The chemical problem here is a mixed surface. On our target, the Imm33-like domain-containing protein, oily side chains sit right beside acidic ones, a histidine and open stretches of backbone. A binder has to cover the oily part without leaving polar groups unpartnered. Our binder is a nanobody, which reaches the target mostly through three loops, CDR1, CDR2 and CDR3. Every structure, and every effect on binding I describe, comes out of a prediction model, not a laboratory test. Residues are numbered sequentially along each chain shown.

The target sequence is: MNERQRLICERYDLAPQAPEPMIALATGSLAQSPIYGTRVELPENGTISWFIHCGEHSTAVDFYQPLCTEHLLELLPEVIDYLYLPSGTRFIIDRDGHEDVWQDPE

The starting nanobody, our first reference, is: QVQLVESGGGLVQAGGSLRLSCVVSGSYDSYSSFGWYRQAPGKQRELVAAIDFLGRKYYVDSVKGRFTISKDNAKKTVYLQMNSLKPEDTADYFCNLERVSRGLQNVWGQGTQVTVSS

The two are predicted to dock like this:
């Protein structure tokens, strides 16, 4: 966990949770804005809690692709600082510095 | 419809090498990613190595420089080459396929035991 990731969790008073080494990313959406992230509770035998897309969401079964989390450094570096936010987190960010982070109600 | 069968585990002395194989039967799409996980008794399952559909690889720090993940698309087989084995590598090793059809779904193999003696 780097300093920027720690500061984001502190900003929202949330306990850090390490990301899984795999994520779900809608790679076809990367040119769009804003950037959306949702972290669900990891299901039994599951490997992915983060779901990230840009712009318009789709329910197509192939909308998200499983990727190594480290590849976000190349594909979507803007989200790196947010990856330690815990399960239940949603965020909306853009490249102008706008940031909206919240927790889903139980 | 998709099944993963691991092989290549066994008992080896520290400093030795093993090559694990994971044969994939059935159909999977080109957006699938593969991983090798391990679990020792009383410990959480840990991703050891992965190769995503774009060909990018991940290794957990404890195995970097010692383990290599690869795949042979013609044989539908994923490999884990494990060199310079240490007693702390002792675990049950599982192949995993993350596939896109019907959304993101994991398919797990049954596992193959690796035991590294000192």
């Amino acid at each position: 966990m780097n300093e920027r990731q720690r500061l984001i969790c502190e900003r929202y008073d949330l306990a850090p949770q390490a990301p899984e080494p795999m994520i779900a990313l809608a790679t076809g959406s990367l040119a769009q804005s804003p950037i959306y992230g949702t972290r669900v509770e990891l299901p039994e035998n599951g490997t992915i809690s983060w779901f990230i897309h840009c712009g318009e969401h789709s329910t197509a079964v192939d909308f998200y692709q499983p990727l190594c989390t480290e590849h976000l450094l190349e594909l979507l570096p803007e989200v790196i600082d947010y990856l330690y936010l815990p399960s239940g987190t949603r965020f909306i960010i853009d490249r102008d510095g706008h940031e909206d982070v919240w927790q889903d109600p139980e | 419809q998709v099944q993963l069968v691991e092989s290549g585990g066994g008992l080896v002395q520290a400093g030795g090498s093993l090559r694990l194989s994971c044969v994939v039967s059935g159909s999977y799409d080109s957006y699938s990613s593969f991983g090798w996980y391990r679990q020792a008794p009383g410990k959480q399952r840990e991703l050891v190595a992965a190769i995503d559909f774009l060909g990018r690889k991940y290794y957990v720090d404890s195995v970097k420089g010692r383990f290599t993940i690869s795949k042979d698309n013609a044989k539908k087989t994923v490999y884990l080459q494990m060199n310079s084995l240490k007693p702390e590598d002792t675990a049950d090793y599982f192949c995993n396929l993350e596939r896109v059809s019907r959304g993101l779904q994991n398919v797990w193999g049954q596992g193959t035991q690796v035991t590294v003696s000192s």

In that reference, Asp52 of CDR2 hydrogen-bonds to the target's His71 and to the backbone of the target's Cys68, while Glu98 of CDR3 hydrogen-bonds to the target's Thr47. Leu104, also in CDR3, lies against the target's Ala24, Phe51 and Pro66. Each design below changes the current reference, and its edits are kept only if the prediction improves.

The first design carries Y58H in CDR2 and G103E in CDR3. Computed binding goes down. Tyr58 lies against the target's Pro21, Cys68 and Glu70. His58 keeps the last two and gains a hydrogen bond to Glu70, but it lets go of Pro21. Gly103 only grazes the target's Val61, and Glu103 holds nothing steadily. One inference is that the smaller histidine covers less surface than tyrosine, though the two edits can't be separated. The reference stays.

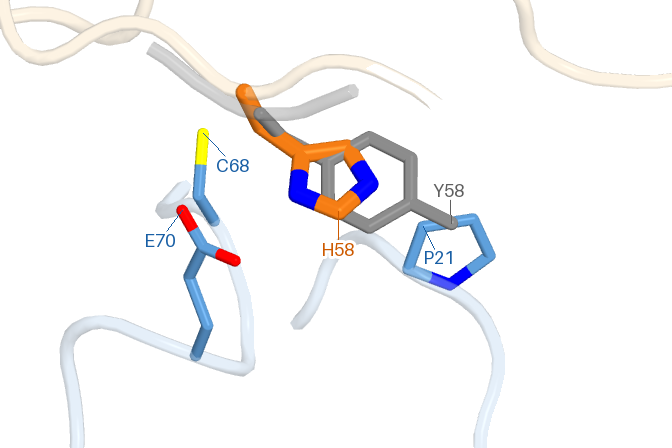
Y58H beside the target's Pro21, Cys68 and Glu70, with the old side chain in gray, the new one in orange and the target in blue. Each close-up shows one of several predicted models, with close polar atoms joined by dashes; the text goes by what most predictions agree on, which may be fewer bonds.

The next design has D52S, F53M and Y58K in CDR2, plus L104R in CDR3. It is predicted to weaken binding greatly. The model offers no pose we can trust, so we can only list what was at stake: the hydrogen bonds of Asp52, the packing of Phe53 on the target's Gln65 and Leu67, and the contacts of Tyr58 and Leu104. A likely contributor is L104R, which puts a positive charge where an oily side chain met mostly oily neighbors. The reference is unchanged.

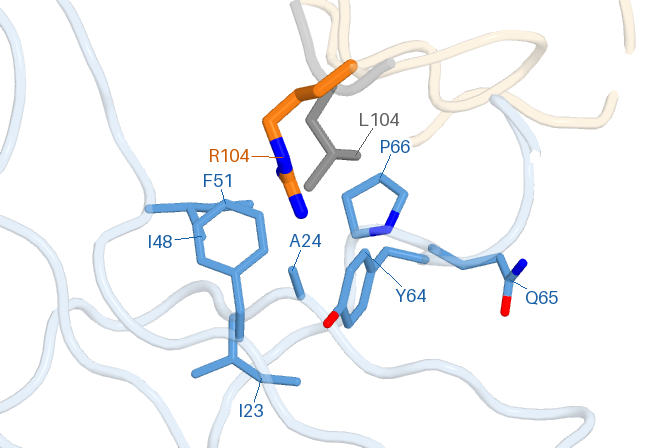
L104R, laid onto the earlier design's pose, near the target's Ala24, Phe51 and Pro66.

Now two edits: S33L in CDR1 and D52S in CDR2. In silico, this design underperforms the reference by a wide margin. Again there is no reliable pose. In the reference, the Ser33 side chain hydrogen-bonds to the backbone of the target's Pro66, and Asp52 bonds to Cys68 and His71. Serine is shorter than aspartate and carries no charge, so it may not replace those bonds. We can't say how much S33L adds to the damage. Neither edit is kept.

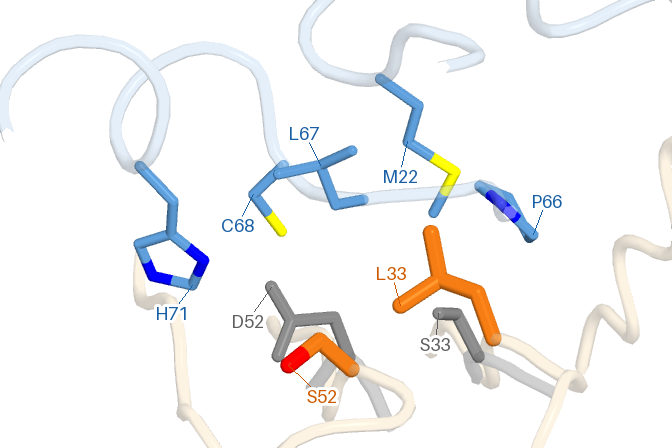
S33L and D52S near the target's Pro66, Leu67, Cys68 and His71.

This design combines Y31F in CDR1, A50G and D52E in CDR2, and G103P in CDR3. The predicted effect is negative. Glu52 keeps both hydrogen bonds, to His71 and to the Cys68 backbone, but no longer packs against Cys68. Phe31 leaves the target's Gln65 for Asp62. Elsewhere, Ser33 loses its bond to the Pro66 backbone, Leu54 comes away from Leu67, and Tyr58 comes away from Pro21. Glutamate has the same charge as aspartate but is longer, so it may fit this spot less well. With four edits together, that stays a guess, and the reference holds.

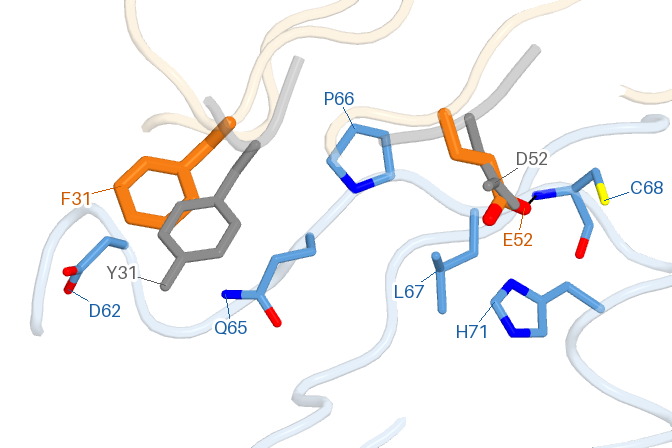
D52E and Y31F with the target's Asp62, Gln65, Leu67, Cys68 and His71.

Next come S33G in CDR1, D52N and F53A in CDR2, and R102Y in CDR3. This set is predicted to diminish binding. The whole nanobody shifts on the target. Asn52 has no hydrogen bonds left and only skims Pro66 and Leu67, Ala53 touches nothing steadily, and Gly33 merely comes near Pro66. A new salt bridge between the binder's Lys64 and the target's Glu70 doesn't rescue the prediction. Asparagine lacks aspartate's charge, and alanine lacks phenylalanine's bulk, so losses at both positions are plausible. We go back to the reference.

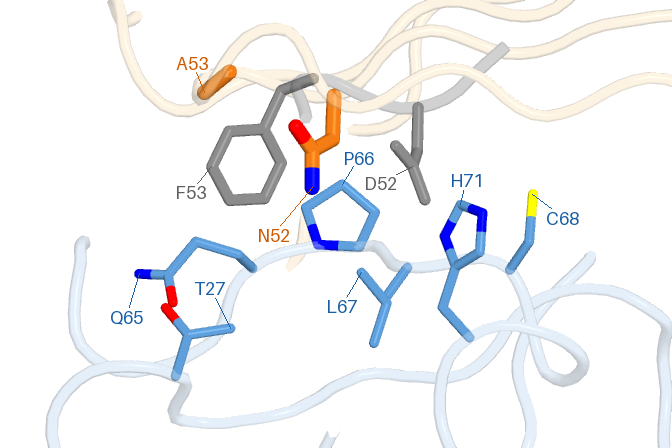
D52N and F53A near the target's Gln65, Leu67, Cys68 and His71.

Here the edits are D52L and R56Q in CDR2, with E98Y and V100N in CDR3. Computed binding goes down sharply, and no dependable pose comes back. The reference has Asp52 bonded to Cys68 and His71, Arg56 in a salt bridge with the target's Glu74, Glu98 bonded to Thr47, and Val100 against the target's Asp62. A leucine side chain cannot hydrogen-bond at all, which may be part of the trouble at position 52. The other three edits could matter as well. None is carried forward.

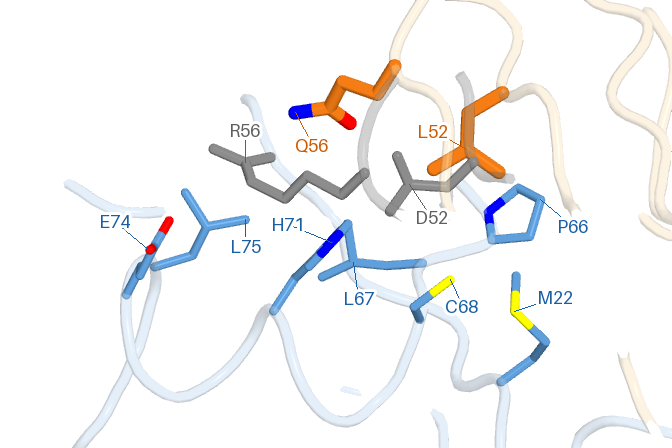
D52L and R56Q near the target's Cys68, His71 and Glu74.

The following design has L54F in CDR2 and V100A, L104R and N106D in CDR3. It is predicted to weaken binding by a large amount, once more without a usable pose. In the reference, Leu54 rests on Leu67, Val100 on Asp62, and Leu104 on its mostly oily patch, while Asn106 hydrogen-bonds to Thr47. This is the second set containing L104R to collapse, which fits the idea that a charge is unwelcome there. It still isn't proof, because L104R has never been tried alone. The reference remains.

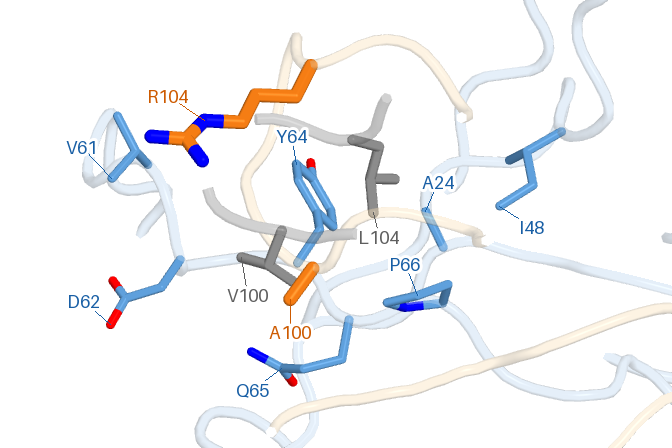
V100A and L104R, laid onto the earlier design's pose, near the target's Ala24, Asp62 and Pro66.

Two edits now, A50F in CDR2 and E98K in CDR3. The design underperforms the reference in silico. Phe50 does gain packing on the target's Met22 and Cys68, where Ala50 only came close. Lys98, though, keeps no contact with Thr47, Ile48 or Pro66 and rests on Met22 instead. Tyr58 loses Cys68 and Glu70, and Val100 loses Asp62. Swapping a negative side chain for a positive one could well cost the bond to Thr47. Whether Phe50 helps or hurts is unclear. Both edits are dropped.

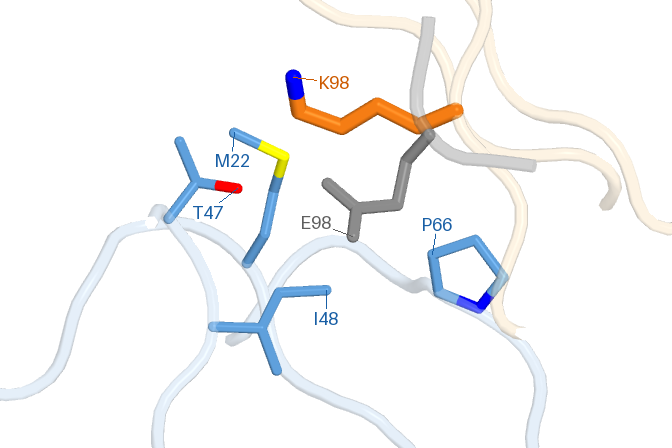
E98K near the target's Met22, Thr47, Ile48 and Pro66.

The next pair is S32A in CDR1 and R102G in CDR3. This design outperforms the reference in silico, by a clear margin. The contacts say little about why. Position 32 has no steady contact before or after, and position 102 stays just within reach of Val61 either way. The one visible gain is indirect: Arg56 now also packs against the target's Glu70. So I won't offer a cause, or credit one edit over the other. Both are carried forward, and this is our new reference.

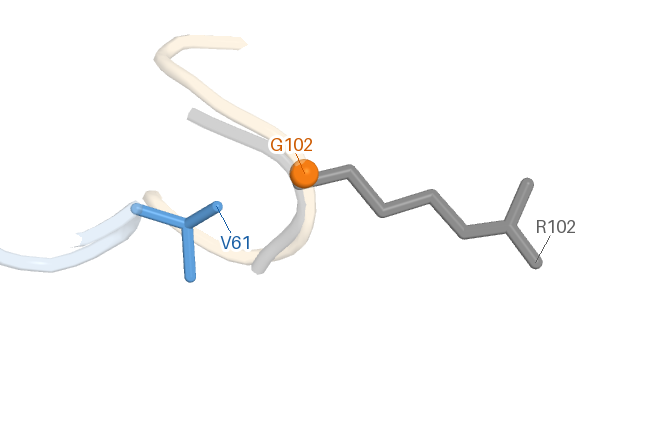
R102G beside the target's Val61.

On that background we have F53G in CDR2 and G103E in CDR3. The predicted effect is negative. Phe53 had packed on Gln65 and Leu67. Gly53 has no side chain to do that, and instead makes a backbone-to-backbone hydrogen bond with Pro66. Ser33 loses its own bond to Pro66, Leu54 loses His71, and Arg56 loses Glu70. The new backbone bond probably doesn't make up for the missing aromatic ring. G103E may contribute too, and it was also present in an earlier set that lost. The reference stays put.

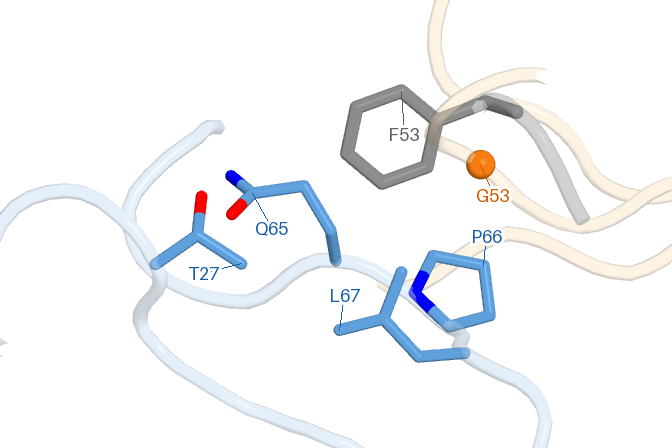
F53G near the target's Gln65, Pro66 and Leu67.

This design takes S33L in CDR1, R56Q in CDR2, and V100I and N106R in CDR3. Computed binding goes up, again clearly. Leu33 gives up serine's hydrogen bond but packs on Met22, Pro66 and Leu67. Ile100 leaves Asp62 and settles against Ala24, Tyr64, Gln65 and Pro66. The Arg106 side chain hydrogen-bonds to the backbone of the target's Asn45, where Asn106 had used Thr47. Gln56 loses the salt bridge to Glu74 yet still packs on Cys68 and His71. The larger oily side chains at 33 and 100 suit an oily patch, which is a reasonable inference, but the four edits share the credit. All four join S32A and R102G in the new reference.

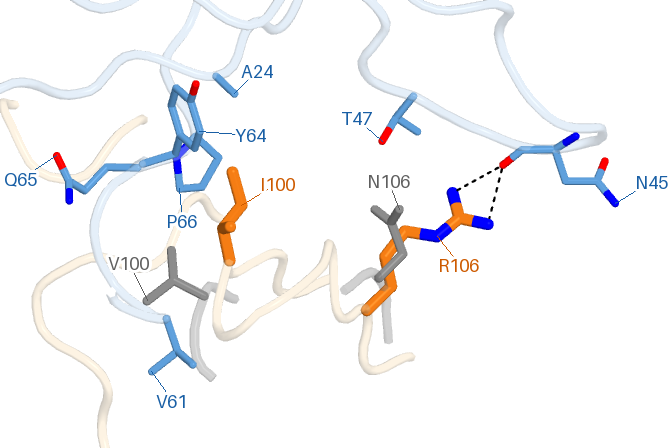
V100I and N106R near the target's Ala24, Asn45, Thr47 and Pro66.

Against that, we have L33K in CDR1, Q56T and Y58M in CDR2, and I100V in CDR3. This combination is predicted to diminish binding severely, and the pose is not one to rely on. At stake are Leu33 and Ile100 on the oily patch, Gln56 on Cys68 and His71, and Tyr58 on Pro21. Lysine brings a charge to the place where Leu33 met oily neighbors, so it is a natural suspect. The set doesn't isolate it. Nothing is kept.

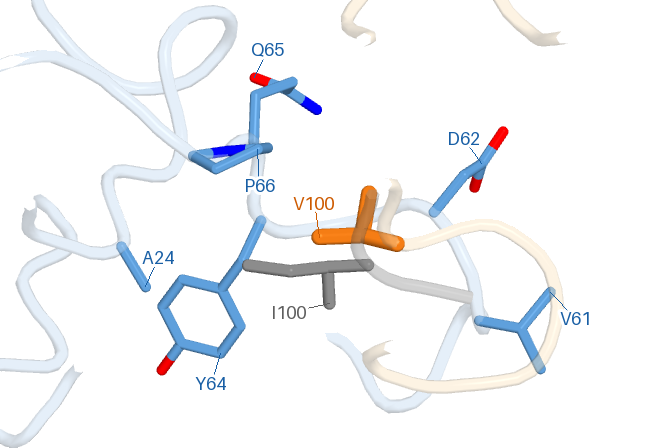
I100V, laid onto the earlier design's pose, near the target's Ala24, Tyr64 and Pro66.

Next, Y58M in CDR2 with E98S, R99M and I100Y in CDR3. In silico, the design underperforms the reference. Met58 trades Pro21 for Cys68. Ser98 loses Met22 and Thr47 and only brushes Pro66. Tyr100 reaches Phe51 and Tyr64 but leaves Ala24, Gln65 and Pro66, while position 99 hardly changes. Serine is much shorter than glutamate, which may explain the contacts lost at 98. The reference is unchanged.

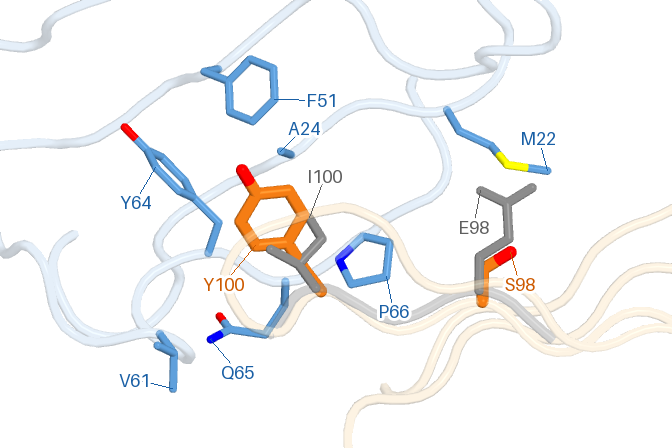
I100Y and E98S near the target's Met22, Ala24, Phe51, Tyr64 and Pro66.

Now E98V and R106D, both in CDR3. Computed binding goes down. Val98 still packs on Thr47 and adds Pro66, but it loses Met22 and the hydrogen bond to Thr47. Asp106 bonds to Thr47 in place of the Asn45 backbone. Valine's side chain can't hydrogen-bond, so a polar partner goes missing at 98. R106D may also carry some of the blame. We keep the reference.

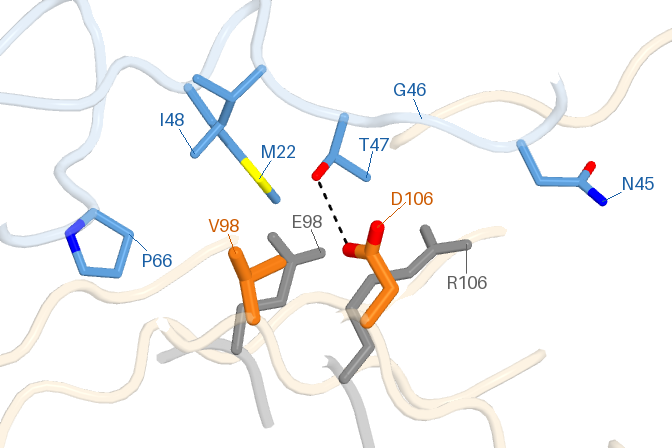
E98V and R106D near the target's Met22, Asn45, Thr47 and Pro66.

This one has Y31H in CDR1, L54V in CDR2, and R99G and I100L in CDR3. It is predicted to weaken binding greatly, which is surprising when we look at the contacts. His31 still meets Gln65, Val54 still meets His71, Gly99 still skims Pro66, and Leu100 touches the same residues as Ile100. Glu98 does lose its packing on Thr47. That hardly accounts for so large a drop, and I'd rather leave it unexplained. The edits are set aside.

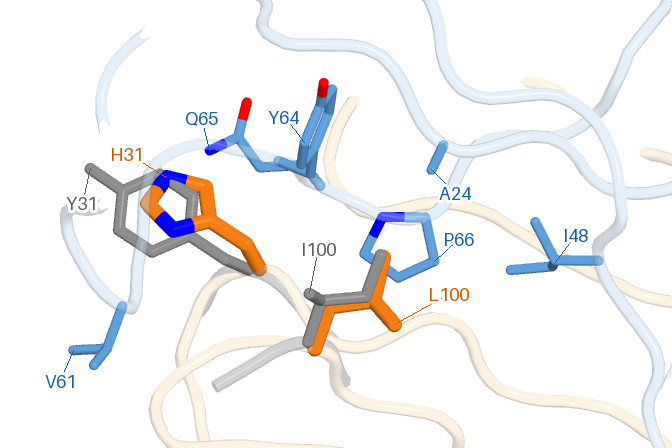
I100L and Y31H near the target's Ala24, Tyr64, Gln65 and Pro66.

The next design pairs Q56R in CDR2 with S101V in CDR3. Predicted binding is essentially unchanged. Arg56 packs on Glu70 as well as Cys68 and His71, and forms salt bridges with Glu70 and Glu74. Val101 packs on Val61, which Ser101 only approached. Those look like gains, yet the prediction doesn't move, and the contacts don't tell us why. With no improvement, the reference stays as it is.

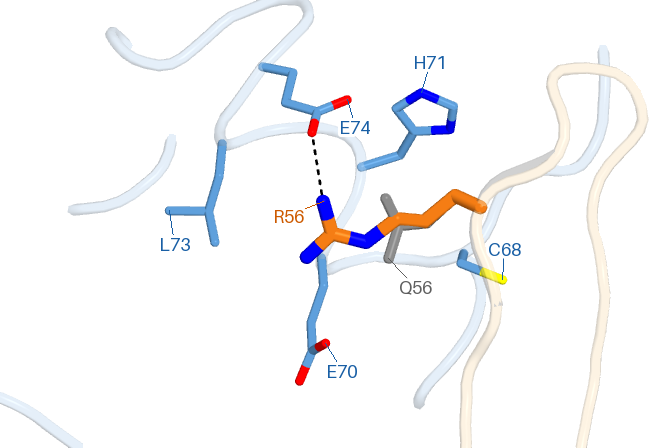
Q56R near the target's Cys68, Glu70, His71 and Glu74.

Here we have D52E in CDR2 and R106D in CDR3. The predicted effect is strongly negative. Glu52 keeps every contact Asp52 had and adds packing on His71. Asp106, however, loses the bond to the Asn45 backbone and scarcely reaches Thr47. Glu98 shifts its packing from Met22 and Thr47 to Ile48 and Pro66. Aspartate is shorter than arginine and opposite in charge, so the loss at 106 makes sense, but the contacts don't fully explain the size of the drop. Neither edit is adopted.

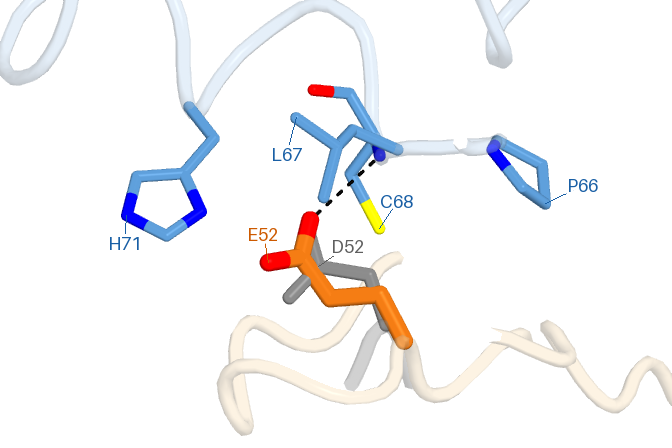
D52E near the target's Pro66, Leu67, Cys68 and His71.

And then A50R, D52R and L54A in CDR2, with E98K in CDR3. This set is predicted to weaken binding very substantially, with no trustworthy pose. In the reference, Asp52 and Glu98 hold their hydrogen bonds to the target, and Leu54 packs on His71. Here both acids become positively charged, which probably forfeits those bonds. A50R and L54A may add to the harm. The reference stands.

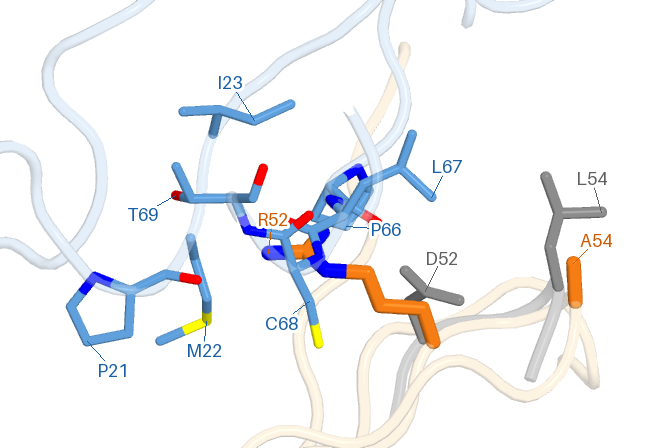
D52R and L54A, laid onto the earlier design's pose, near the target's Pro66, Leu67 and Cys68.

So the best design overall is the one carrying S32A, S33L, R56Q, V100I, R102G and N106R, and its computed binding is far better than that of the starting nanobody. Its sequence is: QVQLVESGGGLVQAGGSLRLSCVVSGSYDSYALFGWYRQAPGKQRELVAAIDFLGQKYYVDSVKGRFTISKDNAKKTVYLQMNSLKPEDTADYFCNLERISGGLQRVWGQGTQVTVSS

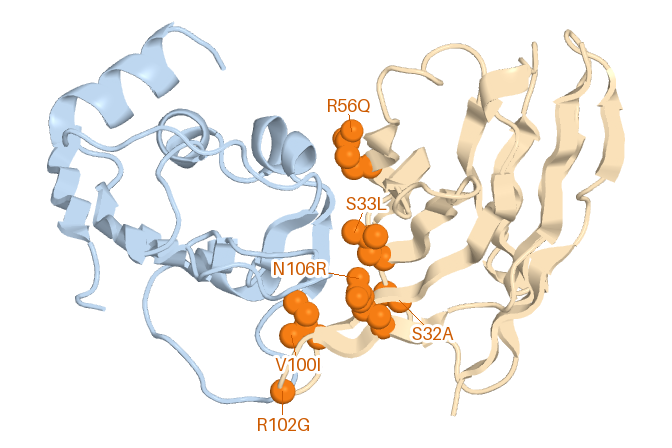
The whole complex, with the target in pale blue, the binder in pale orange and the side chains that differ from the start as orange spheres.

What does this target want from a binder? The predictions favor an acid of the right length at 52. Asp52 bonds to His71 and the Cys68 backbone, and every set that replaced it, even with glutamate, lost ground. They also favor Glu98, close to Thr47 and Met22: tyrosine, lysine, serine and valine there all came in losing sets.

Around the oily patch, they favor leucine at 33 and isoleucine at 100, facing Met22, Ala24, Pro66 and Leu67. Leu33 also appeared in a failed set alongside D52S, so it seems to help only in good company. Phe53 and Tyr58 look worth keeping for their broad aromatic surfaces, since no replacement at either was part of a gain. At 106, arginine reaching the Asn45 backbone was in a winning set, and aspartate never was. Position 56 looks tolerant, with glutamine and arginine predicted about equal in the final background, though S101V came along in that comparison.

As for what to avoid, the predictions speak against positive charge at 52 and 98, and probably at 33 and 104, where oily side chains do better. They also give no support for replacing Gly103. Nearly all of this comes from edits made together, so treat each lesson as a strong hint for the next design, not as a settled rule.